# Refining an antibody Fv against a bacterial carrier domain

The starting design is an antibody Fv that sits across a largely helical face of a bacterial carrier domain-containing protein.

Target sequence: MEKDKIQACVIQSILSVKKDLSRGDIQLESSFIEDLNFDSMGLVQLAGALEKNFNRSLPISEWVQANQETGLKVSSLITFLKVHNP

Starting design: VH: EVQLVESGGGVVQPGRSLRLSCAASGFTEDEPFSHWVRQAPGKGLEWVAVILEQSSFKYYADSVKGRFTISRDNSKSTLYLQMNNLRAEDTAVYYCARTDFGGSKSSDNSSIYFEYWGQGTLVTVSS VL: QSVLTQPPSVSAAPGQKVTISCSGSSSIIGLFPFSWYQQLPGTAPKLLIYDNSKRSSGIPDRFSGSKSGTSATLGITGLQTGDEADYYCGTFDLLSLRAVFGGGTKLTVL

Numbering runs sequentially along each chain and follows no antibody scheme. Binder residues are labelled heavy or light. Every structure and outcome described here is a computational prediction, not a measurement.

The heavy chain covers target M41, V44, Q45 and G48, and its CDR-H3 hydrogen-bonds to target S40 through the backbone of heavy I112. Light F32 and light F92 meet around target S40 and L43, while the leucines of CDR-L3 reach target I60, V64, Q65 and L72. Each variant is built on, and compared with, the best design so far, called the incumbent.

## 1. Light L94R

If the binder takes on light L94R, its predicted engagement with the target is severely impaired. The CDR-L3 leucine rests against target V64 and L72, whereas the arginine variant cannot be placed reliably on the target. A long, charged side chain probably suits this nonpolar patch poorly. The starting design remains the incumbent.

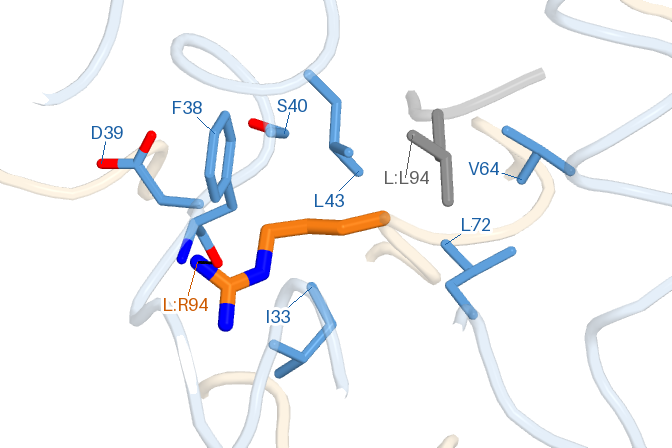
Light L94R near target I33, L43, V64 and L72, with the old side chain gray, the new one orange and target residues blue. Only one of the repeated predictions is pictured each time, with dashes for its possible hydrogen bonds; only those that persist from model to model count as bonds in the text.

## 2. Heavy S111D

With heavy S111D in place, the binder is predicted to bind better. The CDR-H3 serine only grazes target S40, but aspartate hydrogen-bonds to both its side chain and its backbone. Heavy S110 also gains a hydrogen bond to target D39. These bonds appear to outweigh the cost of bringing a negative charge near target D39, and the variant becomes the incumbent.

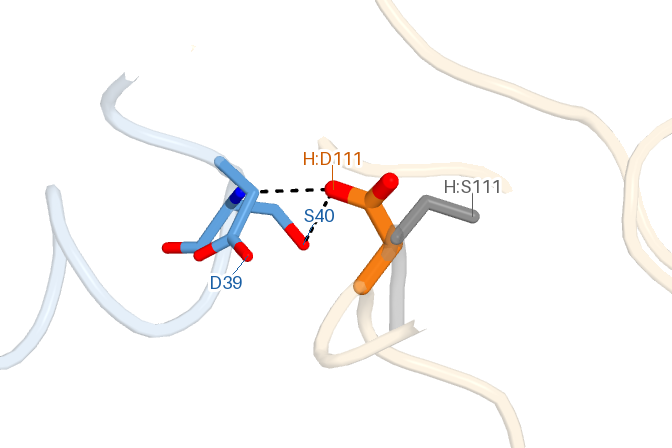
Heavy S111D beside target D39 and S40.

## 3. Heavy S110Y + light S27N + light L95Y

Given heavy S110Y + light S27N + light L95Y, the model expects essentially unaltered binding. Heavy Y110 replaces the serine's bond to target D39 with bonds from its backbone to target D39 and M41, and leans on the methionine. Light Y95 keeps the leucine's contact with target Q65 and adds a hydrogen bond to target Q68. Light position 27 has no lasting contact in either form. The added contacts bring no net advantage, so none of the changes is kept.

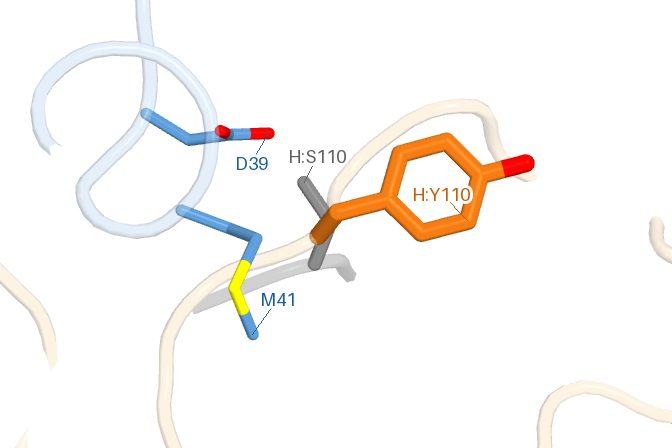
Heavy S110Y beside target D39 and M41.

## 4. Light F92Y

Light F92Y is predicted to impair engagement. The CDR-L3 phenylalanine lies against target S40, L43 and V44, and tyrosine loses the L43 contact. Heavy S110 also loses its bond to target D39, although new contacts appear elsewhere, including heavy F101 with target M41. The added hydroxyl may be awkward in these largely nonpolar surroundings. The incumbent stands.

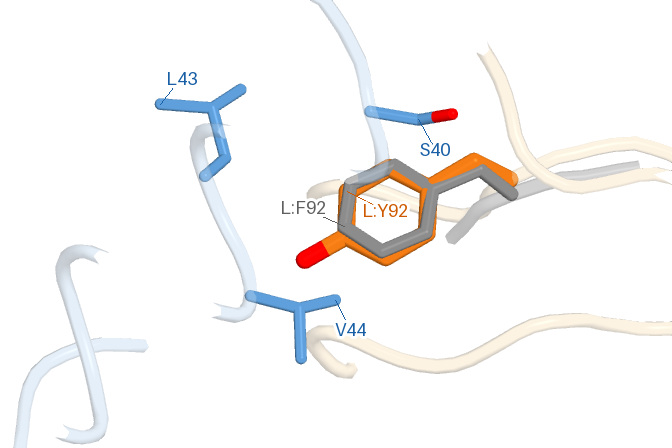
Light F92Y with target S40, L43 and V44.

## 5. Light I28V + light F32A + light F92Y

With light I28V + light F32A + light F92Y in place, predicted binding is far worse. In the incumbent, light I28 touches target Q68, and light F32 spans target I33, D39, S40 and L43. The variant has no dependable bound structure. Removing that broad ring could compound the cost of light F92Y, but the two CDR-L1 changes cannot be separated. All three are discarded.

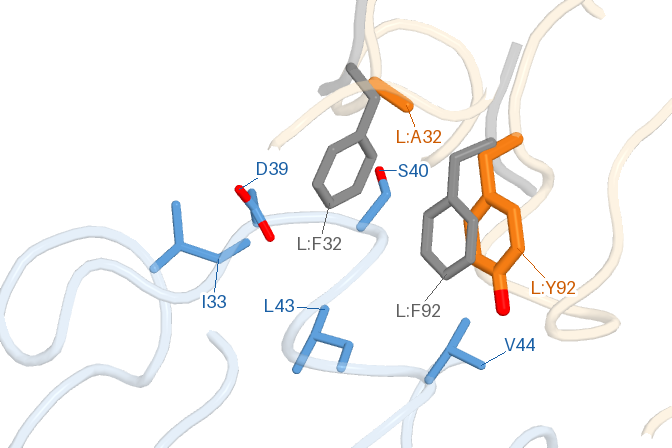
Light F92Y and light F32A with target I33, D39, S40, L43 and V44.

## 6. Heavy D111N + light F92L + light L97F

Given heavy D111N + light F92L + light L97F, the model expects diminished binding. Heavy N111 keeps the bonds to target S40 without the charge repulsion. Light F97 extends the leucine's contact with target I60 to L43, A47 and V64. Light L92, however, retains only target S40, and light L94 loses target L72. Thinner packing around light position 92 may be responsible, though no change is isolated. The incumbent is retained.

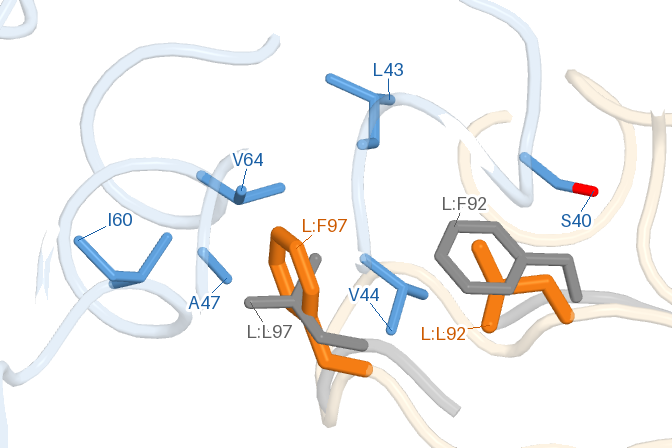
Light L97F and light F92L with target S40, L43, V44, A47, I60 and V64.

## 7. Light L94Y

If the binder takes on light L94Y, its engagement is predicted to fall sharply. The leucine's fit against target V64 and L72 gives way to a complex that cannot be modelled with confidence. Since arginine fares similarly, the site seems to prefer a compact nonpolar side chain to a larger one with a polar tip. The leucine stays.

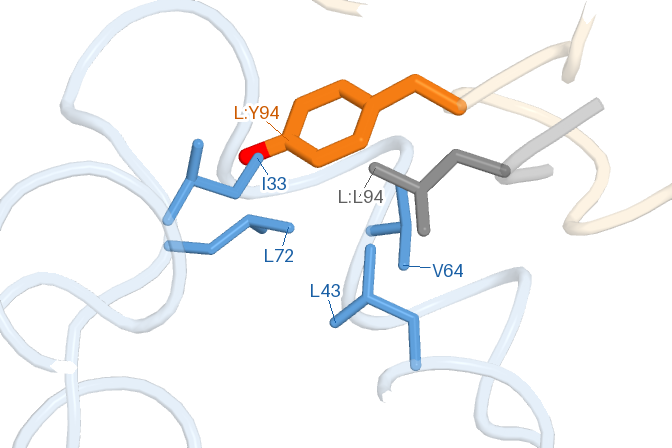
Light L94Y near target I33, L43, V64 and L72.

## 8. Light F92S

With light F92S in place, the binder is expected to bind much worse. Serine is too small to replace the ring against target S40, L43 and V44, and no convincing binding mode emerges. Alongside the tyrosine and leucine variants, this suggests a need for both bulk and a nonpolar ring. The change is dropped.

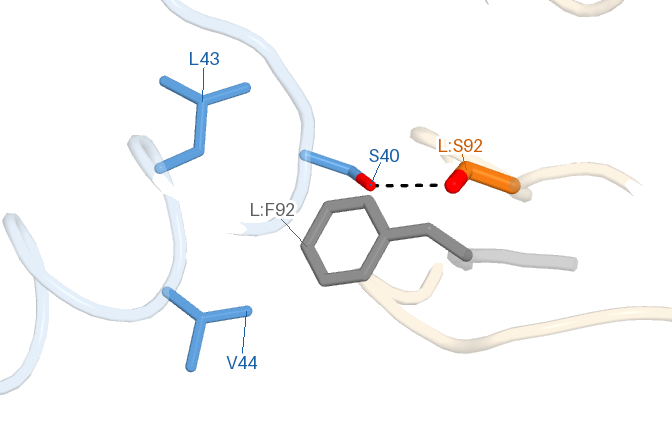
Light F92S near target S40, L43 and V44.

## 9. Heavy F57T + heavy S110G + light L97F

Given heavy F57T + heavy S110G + light L97F, the model expects improved binding. In CDR-H2, heavy T57 keeps target G48 but gives up V44 and Q45. Heavy G110 trades the serine's bond to target D39 for a backbone-to-backbone bond with target M41. Light F97 reaches beyond target I60 to L43, V44 and A47.

Elsewhere, light L95 gains a backbone bond to target Q65, and light I28 slips away from target Q68. Fuller coverage of the nonpolar surface is a reasonable explanation, but credit belongs to the set, which becomes the incumbent.

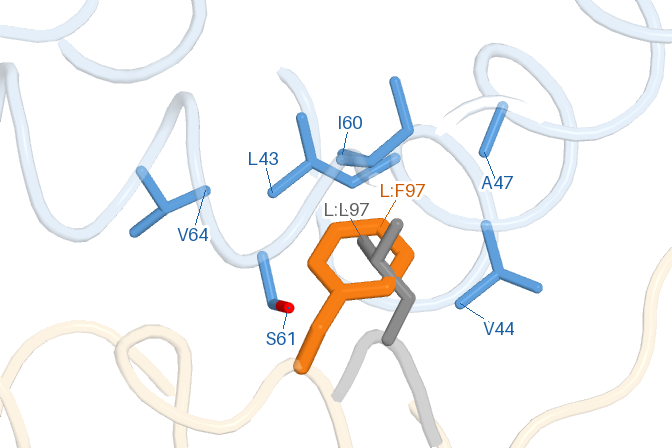
Light L97F among target L43, V44, A47, I60, S61 and V64.

## 10. Light I28H

Light I28H is predicted to enhance engagement. The CDR-L1 isoleucine now only brushes target Q68, whereas histidine settles against it. A polar ring capable of hydrogen bonding is probably a better partner for the glutamine amide. This variant is the new incumbent.

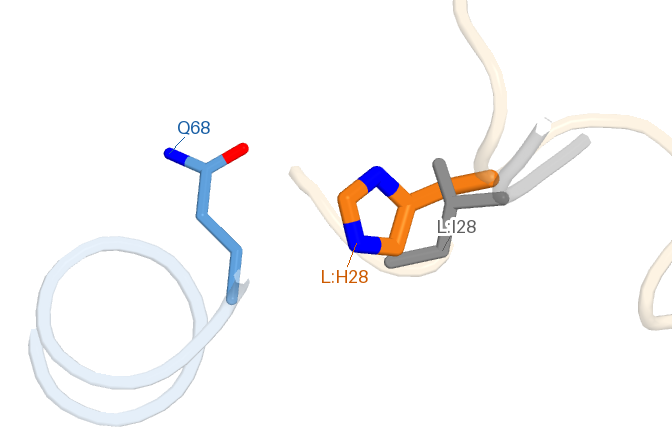
Light I28H beside target Q68.

## 11. Light F97V

With light F97V in place, predicted binding is far weaker. Phenylalanine fills the space among target L43, V44, A47, I60 and S61, while valine merely skims that surface. Light L95 also loses its backbone bond to target Q65, and gains elsewhere do not compensate. Both side chains are nonpolar, so size and reach appear to matter. The phenylalanine stays.

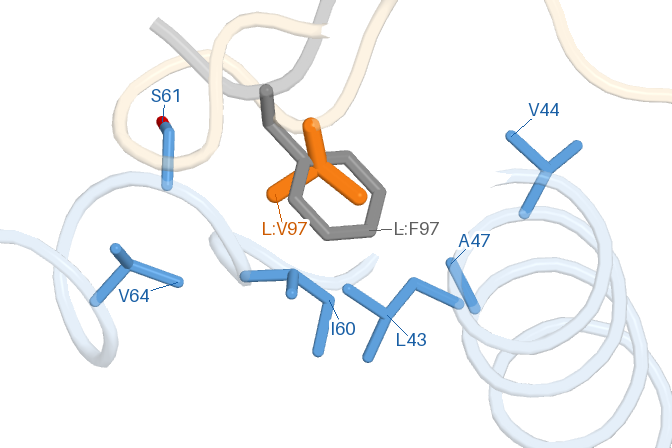
Light F97V among target L43, V44, A47, I60, S61 and V64.

## 12. Light S96E

Given light S96E, the model expects greatly diminished binding. The CDR-L3 serine has only a glancing contact with target S61, and glutamate only glancing ones with S61 and Q65. Heavy F33 loses contact with target V44, and heavy D111 with target D39. These shifts do not readily explain so large a decline. The incumbent stands.

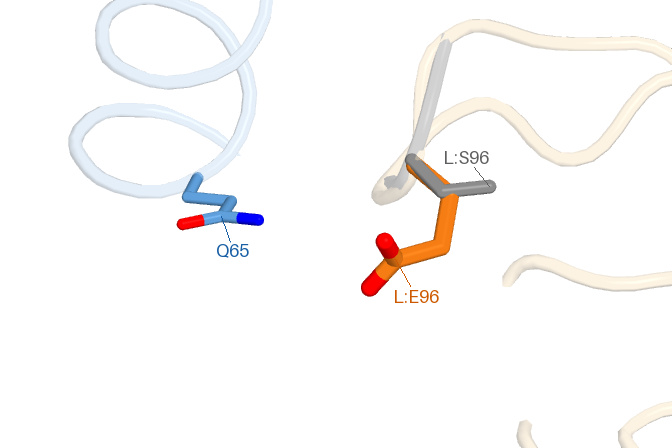
Light S96E near target Q65.

## 13. Heavy S107R + light F32Y + light F97L

If the binder takes on heavy S107R + light F32Y + light F97L, its modelled engagement is badly impaired. In CDR-H3, heavy R107 loses the serine's contact with target K18, perhaps through charge repulsion. Light Y32 keeps target D39 and S40 but releases I33 and L43. Light L97 reaches only target I60 and V64, and the backbone bond from light L95 to target Q65 disappears. The retreat from nonpolar surface echoes light F97V, though any of the changes could contribute. None is kept.

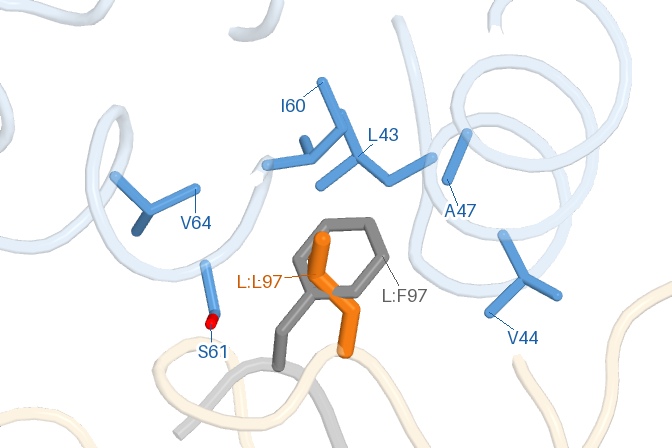
Light F97L among target L43, V44, A47, I60, S61 and V64.

## 14. Heavy L52M

With heavy L52M in place, the binder is predicted to bind better. The CDR-H2 leucine scarcely reaches target Q45, while the longer, flexible methionine lies against it. Heavy Y59 gains contact with target E51, and framework residue heavy K65 forms a salt bridge to the same glutamate, although heavy F33 loses target V44. The benefit may partly reflect a resettling of the heavy chain. The variant becomes the incumbent.

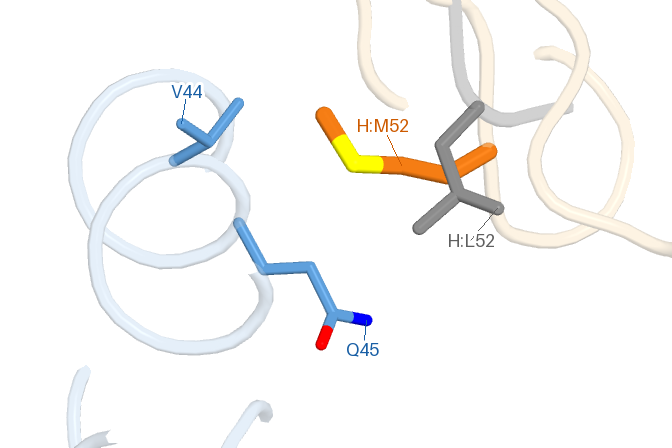
Heavy L52M beside target V44 and Q45.

## 15. Heavy S56R

Given heavy S56R, the model expects much the same binding. The CDR-H2 serine makes faint contact with target K52, and the arginine hydrogen-bonds to it through the backbone. That bond needs no particular side chain, so the added charge seems to offer little. The incumbent is retained.

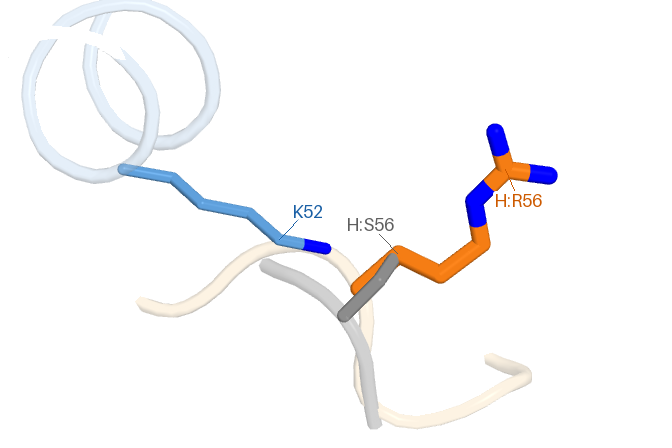
Heavy S56R beside target K52.

## The final design

The best design is variant 14, which carries heavy L52M + heavy F57T + heavy S110G + heavy S111D + light I28H + light L97F. Its interface is modelled with confidence, and its predicted binding is far better than that of the starting design.

Final design: VH: EVQLVESGGGVVQPGRSLRLSCAASGFTEDEPFSHWVRQAPGKGLEWVAVIMEQSSTKYYADSVKGRFTISRDNSKSTLYLQMNNLRAEDTAVYYCARTDFGGSKSSDNGDIYFEYWGQGTLVTVSS VL: QSVLTQPPSVSAAPGQKVTISCSGSSSHIGLFPFSWYQQLPGTAPKLLIYDNSKRSSGIPDRFSGSKSGTSATLGITGLQTGDEADYYCGTFDLLSFRAVFGGGTKLTVL

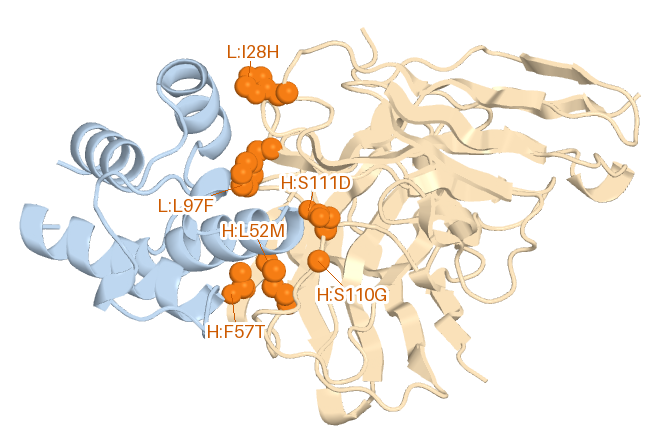
The final complex, with the target pale blue, the binder pale orange and side chains that differ from the start as orange spheres.

## What this target wants from a binder

The predictions favor close nonpolar packing by the light chain. Phenylalanines at light 32, 92 and 97 cover the surface around target I33, L43, V44, A47 and I60, and leucine at light 94 fits against target V64 and L72. The evidence for light F32 comes only from combined changes.

Around this core, they favor well-placed hydrogen bonds. Heavy G110, D111 and I112 grip the stretch from target D39 to M41, largely through backbone atoms, with aspartate preferred to serine at heavy 111. Light H28 bonds to target Q68 in the final model. Methionine at heavy 52 suits target Q45 and is accompanied by the salt bridge from heavy K65 to target E51.

The predictions argue against shrinking light F92 or F97, adding a hydroxyl to light F92, placing arginine or tyrosine at light 94, and introducing glutamate at light 96. Extra contacts at the rim do not by themselves ensure better predicted binding.